# Side-chain swaps in a minibinder against cytochrome c

The target is cytochrome c from Cytophagales.

Target sequence: MRSKYVLIVAALTGSLLLACSGNKQDDTTGSVPEGDTKFKQYYIQGEQLYAKHCSNCHQKNGTGLGLLFPPLNVSDYMEKNRPEVLCLMRHGKQGELIVNGKSFNKAMPPIPTLTDLEIAEIATYIYNTWSHHQGIVDVREATQILSKCQ

Starting minibinder sequence: MSEVEELEYNLIRVVERYLTEEQKKRFYREYAEIIPEGLSDKEALKKAYRAFKEIAGGKEFPPEAEEVLRALEEVDRED

Folding the sequences together gives this model.
Amino acid sequence: MRSKYVLIVAALTGSLLLACSGNKQDDTTGSVPEGDTKFKQYYIQGEQLYAKHCSNCHQKNGTGLGLLFPPLNVSDYMEKNRPEVLCLMRHGKQGELIVNGKSFNKAMPPIPTLTDLEIAEIATYIYNTWSHHQGIVDVREATQILSKCQ
Amino acid sequence: MSEVEELEYNLIRVVERYLTEEQKKRFYREYAEIIPEGLSDKEALKKAYRAFKEIAGGKEFPPEAEEVLRALEEVDRED
């Protein structure tokens, strides 16, 4: 399990250290954490889906917005409630949510058109960006979680 | 990533790219029932592929998808 998730922003190494001009290639893809091909495909698709469905509220950098939209970039809720986070994408959330000791009570709308794979891709992105380093959320895990949402 | 894992990923990509929204919903409902059965990865893949075939109903697919589906058919024929 641990060896399966080789990530690290810092490990994107190799080819860049001496590339002074034209850093565009590494800078553009250098935001993708280390991982196998499957992880990278999930992460890249997840970023696009996050931009489309999530960033208007949670912001591109995941900071959220005041007390309206909770942060994702540093989130005790996400660290402790991975299954619930996936369920929220499909079904939304109403009622109070405590994130980093602060109360958020604005309803999060559901996104019922997201497929299990798309939810897995978004989850892979948000759980491996900013402060998070949890490895792939694959479609099997997402399907199992989503089948049990309350 | 194992060969079975890669085939399963490729099957899911065919589902996502070529099935209708209703067909995708049906596929994931069946997929959710397969996962907890405690099957080997190969047996789970065979069941997922059979669900896909029933849902797709003999639909034709472009060559890149057909290559994936032929590999899955060969796996499905193995004991």

Nothing here is measured in an experiment: all structures and binding effects are computational predictions.

Candidate 1. The swap Met1Glu changes the binder's first residue, which rests against the target's Lys38. Predicted affinity is essentially unaltered, so the starting design remains the incumbent, the best design so far and the base for the next swap. The pose shifts, and Glu1 finds no lasting partner. A glutamate could pair with lysine, but the end of the chain may be too mobile to hold it there.

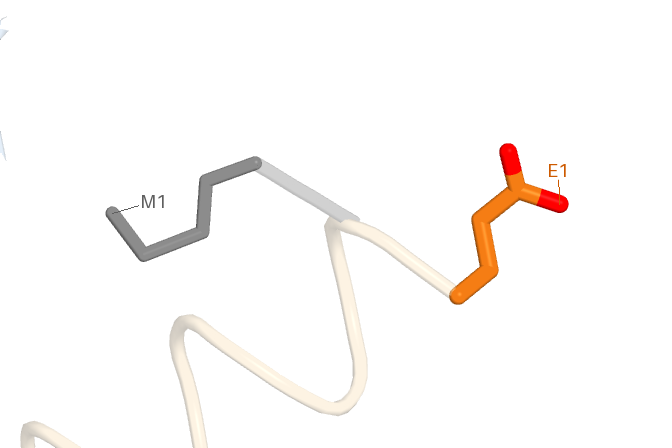
Met1Glu, with the old binder overlaid on the new pose and no target residue near enough to draw; close-ups show old side chains in gray, new ones in orange and target residues in blue. The close-ups each come from a single predicted structure, whose polar contacts are dashed; only those that persist from model to model count as bonds in the text.

Candidate 2. Glu8Asp shortens a side chain in the binder's first helix that forms a salt bridge with the target's Arg140. Predicted affinity goes down sharply, and the swap is dropped. The variant cannot be placed on the target with confidence, so its contacts are unknown. Aspartate keeps the charge but is one carbon shorter, which suggests that the bridge depends on reach.

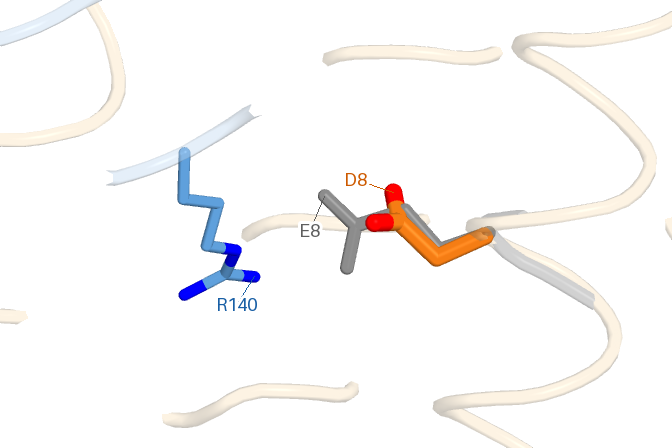
Glu8Asp, overlaid on the earlier pose beside the target's Arg140.

Candidate 3. Glu5Gly removes a first-helix side chain that only grazes the target's Lys38. The swap seems to diminish modelled affinity and is not kept. Gly5 makes no stable contact, although the binder's Ile12 now meets the target's Val139. These contacts do little to explain the loss; glycine's flexibility may destabilize the helix.

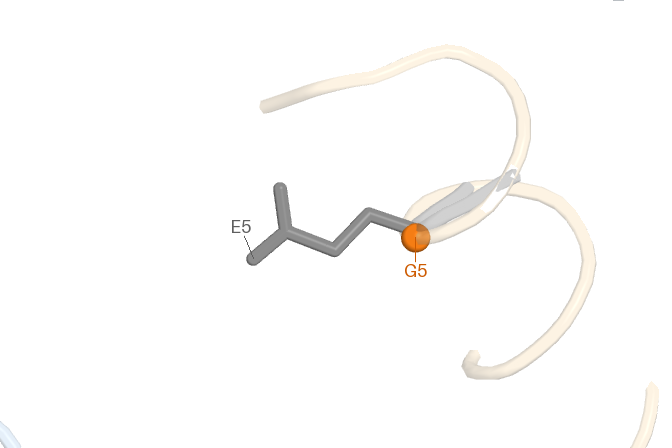
Glu5Gly, with the old binder overlaid on the new pose and no target residue in drawing range.

Candidate 4. Tyr28Arg replaces a ring in the binder's second helix that lies against the target's Asp116. Compared with the incumbent, this binder shows a large loss of predicted affinity. Arg28 still touches Asp116 but brings its positive charge near the target's Arg90. The pose shifts, and the binder's Tyr31 loses the target's Val139 and Arg140. Repulsion and lost aromatic packing probably outweigh the new contacts made by the binder's Leu7 and Tyr9.

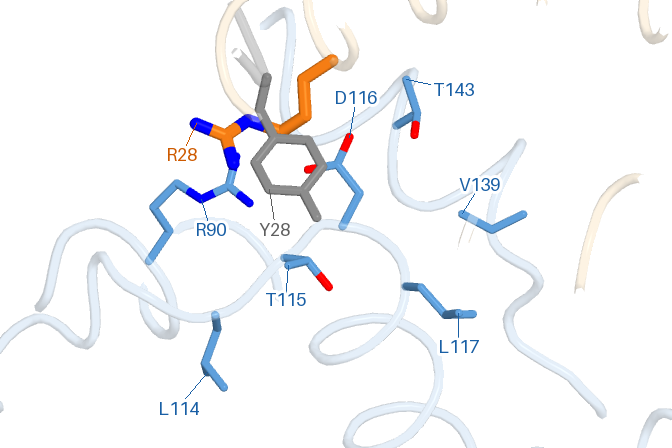
Tyr28Arg among target residues including Arg90, Thr115, Asp116 and Val139.

Candidate 5. Glu8Asp and Glu16Asn come together in the first helix. Glu8 pairs with the target's Arg140, while Glu16 hydrogen-bonds to its Thr115, touches its Leu117 and sits near its like-charged Glu118. The pair is computed to be strongly unfavorable for binding, and no reliable pose emerges. Glu8Asp alone is enough for a loss this large, so the effect of Asn16 cannot be read.

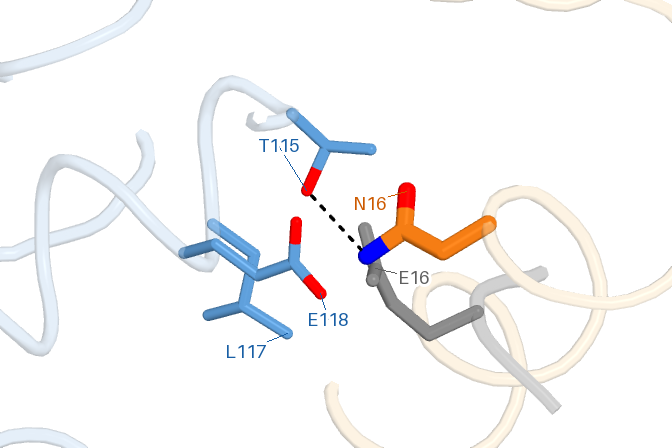
Glu16Asn with the target's Thr115, Leu117 and Glu118.

Candidate 6. Ala44Leu enlarges a residue in the binder's third helix that just brushes the target's Arg140. This swap greatly strengthens predicted binding, and the variant becomes the incumbent. Leu44 settles against Arg140, which the binder's Tyr31 no longer touches, and the backbone of the binder's Ala32 gains a hydrogen bond to the target's Gln144. Arginine has a hydrocarbon stem beneath its charged tip, and leucine likely covers surface that alanine is too short to reach.

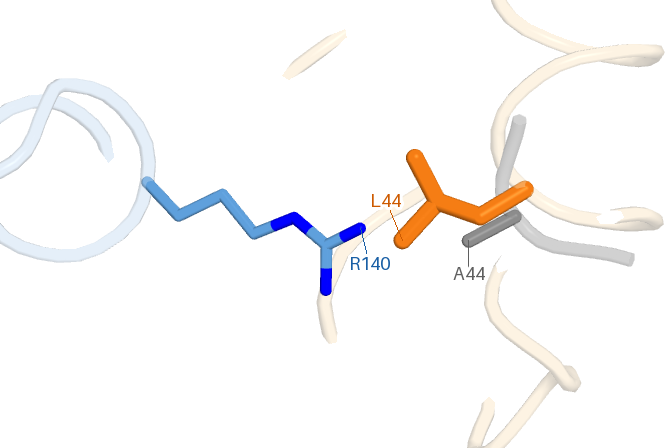
Ala44Leu beside the target's Arg140.

Candidate 7. Tyr9Ile changes a first-helix residue that, in the new incumbent, leans on the target's Tyr42. Predicted affinity is about the same, and the swap is not carried forward. Ile9 contacts the target's Lys38 instead, and the binder's Arg13 gains a hydrogen bond to the target's Gln41. This looks like an even trade, with no special need for a ring at position 9.

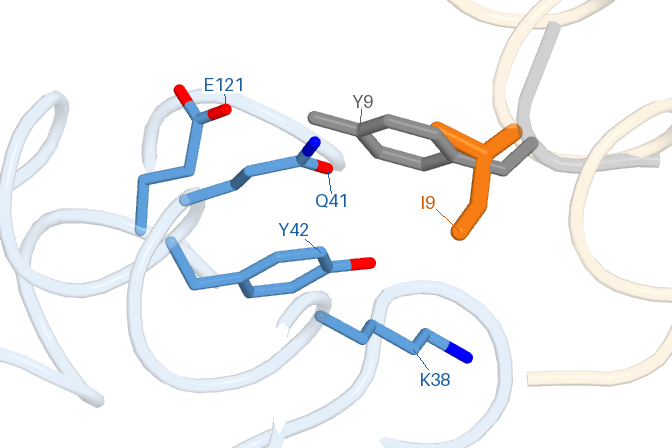
Tyr9Ile with the target's Lys38, Gln41, Tyr42 and Glu121.

Candidate 8. Tyr9Met is paired with Glu21Arg. Tyr9 rests on the target's Tyr42, while Glu21, in the second helix, scarcely reaches its Thr113. Predicted affinity goes up, and both swaps enter the incumbent. In a shifted pose, Met9 touches the target's Lys38 and Tyr42, and the binder's Arg13 hydrogen-bonds to Gln41. Arg21 only skims the target's Pro112 and Thr113. Flexible methionine may fit this patch well, but neither swap is tested alone, so the gain belongs to the pair.

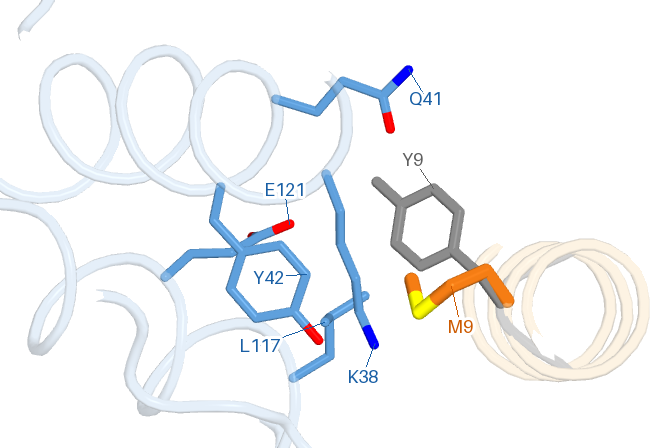
Tyr9Met with the target's Lys38, Gln41, Tyr42, Leu117 and Glu121.

Candidate 9. Ile12Leu reshapes a first-helix side chain that sits against the target's Leu117. The swap seems to leave computed affinity intact, and Ile12 stays. Leu12 contacts the target's Val139 instead. Exchanging one hydrophobic neighbor for another plausibly buries a similar amount of surface.

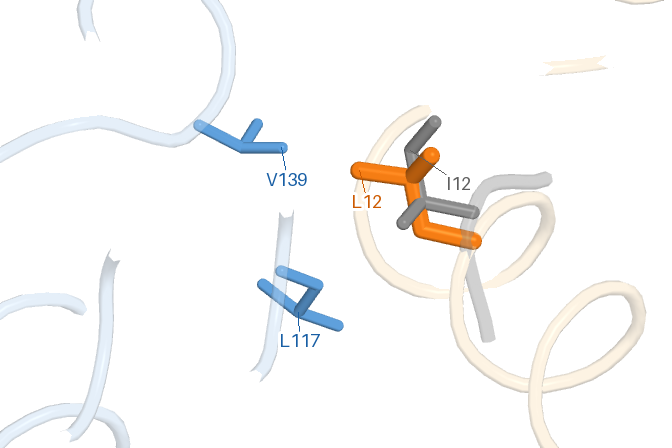
Ile12Leu with the target's Leu117 and Val139.

Candidate 10. Glu16Asp shortens the binder residue that hydrogen-bonds to the target's Thr115 and lies against Thr115 and Leu117, close to Glu118. Relative to the incumbent, the variant shows a gain in predicted affinity and takes its place. Asp16 keeps all those relationships, including the nearby negative charge. Elsewhere, the binder's Met9, Ile12 and Tyr28 gain contacts with the target's Leu117, Val139 and Thr115, respectively. The shorter side chain may let the surrounding surfaces fit more closely.

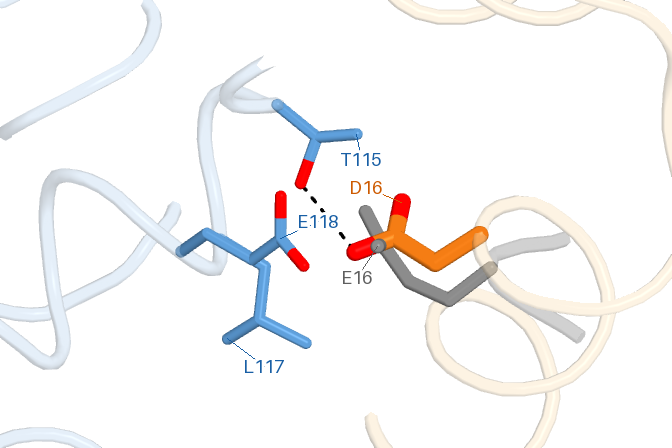
Glu16Asp with the target's Thr115, Leu117 and Glu118.

Candidate 11. Ile12Gly removes the binder side chain that now spans the target's Leu117 and Val139. The swap is predicted to be unfavorable for binding and is set aside. Gly12 hardly reaches Leu117, and the binder's Met9 loses the target's Lys38 and Leu117 while picking up Gln41. Since leucine serves here and glycine does not, the position probably needs hydrophobic bulk, and perhaps helix stability too.

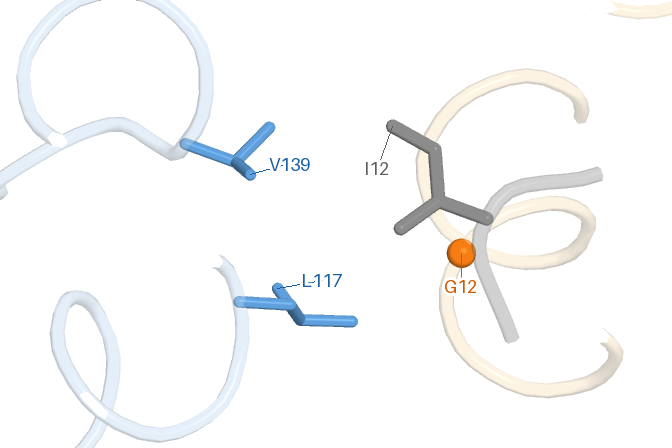
Ile12Gly with the target's Leu117 and Val139.

Candidate 12. Arg13Leu and Asp16Trp replace first-helix residues that hydrogen-bond to the target's Gln41 and Thr115, respectively. Together they severely weaken predicted binding. There is no trustworthy pose from which to read new contacts. Leucine's side chain cannot hydrogen-bond, and tryptophan may crowd a site that suits the small aspartate, but the two effects cannot be separated.

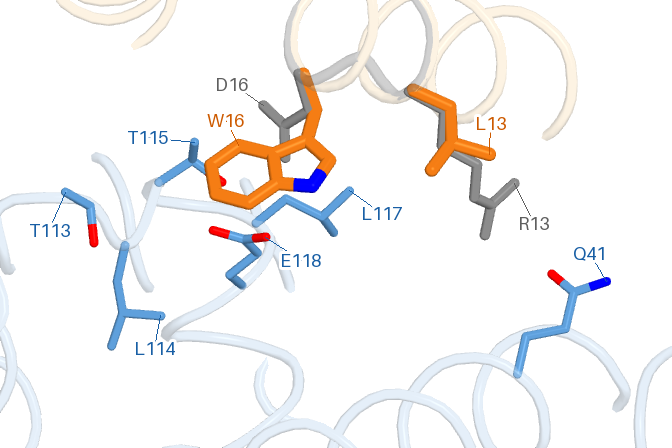
Arg13Leu and Asp16Trp, overlaid on the earlier pose, with target residues including Gln41, Thr115, Leu117 and Glu118.

Candidate 13. Ile35Leu and Glu37Gln both fall in the second helix. Ile35 nestles against the target's Arg140, Thr143 and Gln144, whereas Glu37 has no regular partner. Computed affinity is largely unaltered, and neither swap is kept. Leu35 holds the same neighbors and Gln37 stays free, though some packing elsewhere slips, including that of the binder's Tyr31 on the target's Val139. A hydrophobic side chain of the same size appears sufficient at position 35.

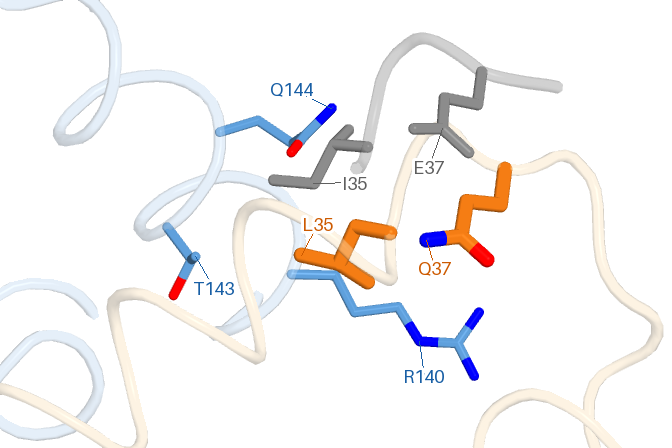
Ile35Leu and Glu37Gln with the target's Arg140, Thr143 and Gln144.

Candidate 14. Tyr28Arg is tried on the current incumbent, where the tyrosine covers the target's Thr115 as well as Asp116. Predicted affinity falls steeply. Arg28 holds neither contact and again sits near the target's Arg90, while the binder's Tyr31 loses Val139. The same result in two backgrounds supports the idea that a positive charge is a poor substitute for this ring.

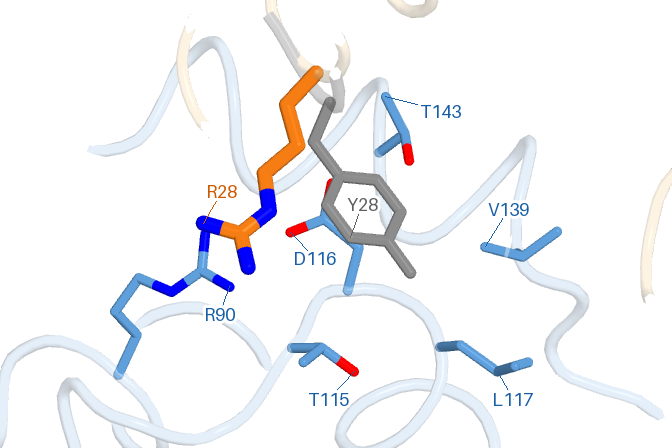
Tyr28Arg with the target's Arg90, Thr115, Asp116, Leu117, Val139 and Thr143.

Candidate 15. Tyr31Val changes the ring one turn farther along the second helix, which lies across the target's Val139 and Thr143. In the prediction, the swap seems to diminish affinity greatly. Val31 makes no persistent contact with the target. Valine is hydrophobic, but it is probably too short to cross the gap that tyrosine fills.

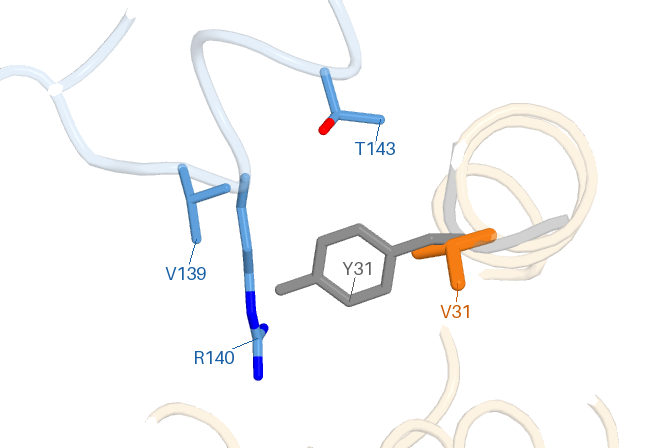
Tyr31Val with the target's Val139, Arg140 and Thr143.

Candidate 16. Ile35Thr alters the binder residue seated against the target's Arg140, Thr143 and Gln144. Next to the incumbent, this variant shows a large loss of predicted affinity, and its placement on the target is uncertain. Threonine branches like isoleucine but is smaller and polar. Given that leucine is tolerated, the likely requirement is a sizeable nonpolar surface, even though the partners are polar residues.

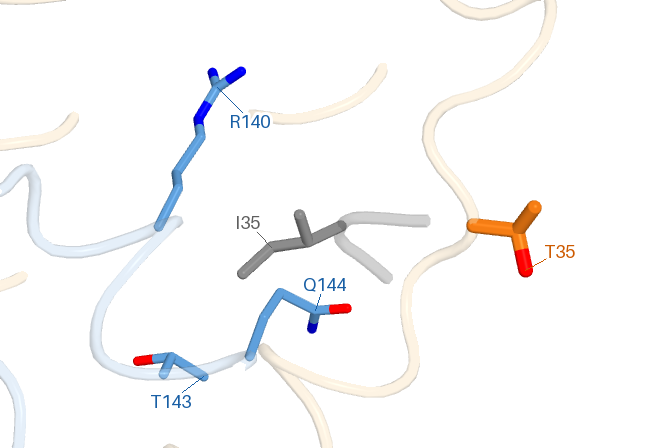
Ile35Thr, overlaid on the earlier pose, with the target's Arg140, Thr143 and Gln144.

Candidate 17. Arg21Gln and Pro36Glu change second-helix residues that lightly brush the target's Pro112 and Gln144, respectively. The pair is predicted to be neutral for binding and is not adopted. Gln21 grazes the target's Thr113, while Glu36 forms a hydrogen bond with its Gln144 and a salt bridge with its Lys148. However, the binder's Ala32 loses its backbone hydrogen bond to Gln144. That loss may cancel the gains, and salt bridges exposed to water often add little.

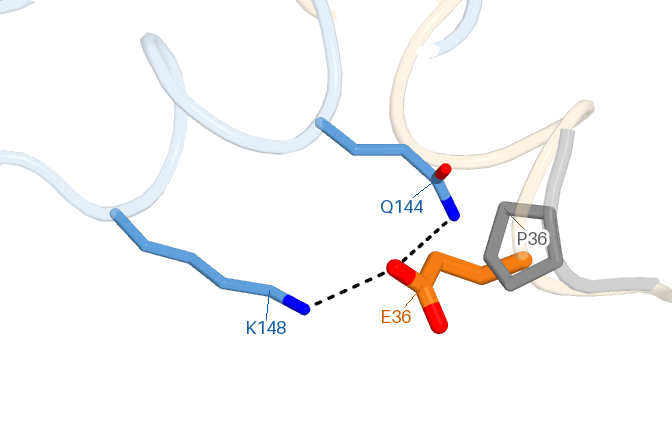
Pro36Glu with the target's Gln144 and Lys148.

Candidate 18. Arg21Gln now comes alone, replacing the arginine at the fringe of the target's Pro112. This swap leaves predicted binding about as it is, and the incumbent stands. Gln21 makes only glancing contact with the target's Thr113, so the position seems too peripheral to need arginine. That hints that Met9 matters more in candidate 8, although a benefit from removing Glu21 remains possible.

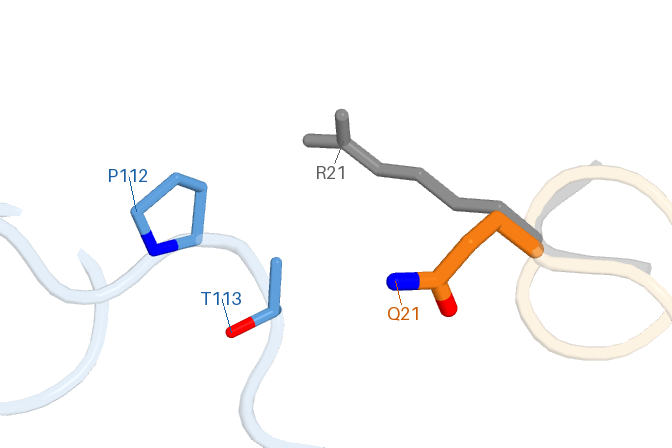
Arg21Gln with the target's Pro112 and Thr113.

The best design overall is candidate 10, which carries Tyr9Met, Glu16Asp, Glu21Arg and Ala44Leu. Its interface is modelled with confidence, and its predicted binding is far better than that of the start.

Final sequence: MSEVEELEMNLIRVVDRYLTREQKKRFYREYAEIIPEGLSDKELLKKAYRAFKEIAGGKEFPPEAEEVLRALEEVDRED

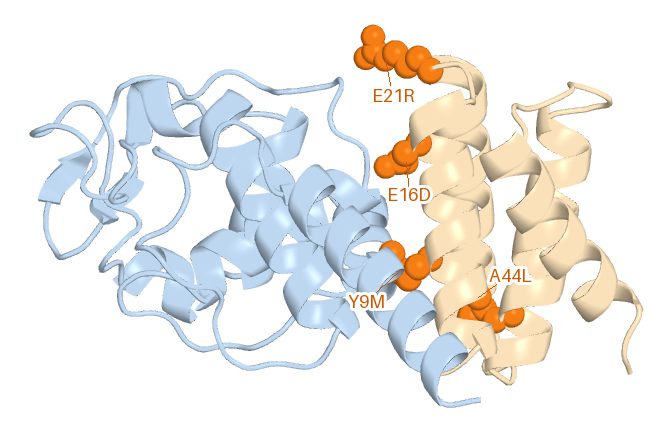
The whole final complex, with the target in pale blue, the binder in pale orange and side chains that differ from the start as orange spheres.

The predictions favor a binder that surrounds the target's Arg140 with both charge and hydrophobic bulk. The binder's Glu8 and Asp41 supply salt bridges, with glutamate's length apparently needed at position 8. Leucine at 44 and isoleucine or leucine at 35 supply the packing. Tyrosines are favored at binder positions 28 and 31, the first against the target's Thr115 and Asp116 and the second against its Val139 and Thr143.

Along the binder's first helix, the predictions favor isoleucine or leucine at 12 for the target's Leu117 and Val139, and a short aspartate at 16 for its Thr115. Position 9 accepts several large, mostly nonpolar side chains, while the swaps tried at 1, 36 and 37 make little computed difference. The things to avoid are a positive charge at 28 near the target's Arg90, a shorter acid at 8, smaller side chains at 31 or 35, glycine at 5 or 12, and bulky hydrophobic replacements for the hydrogen-bonding residues at 13 and 16 together.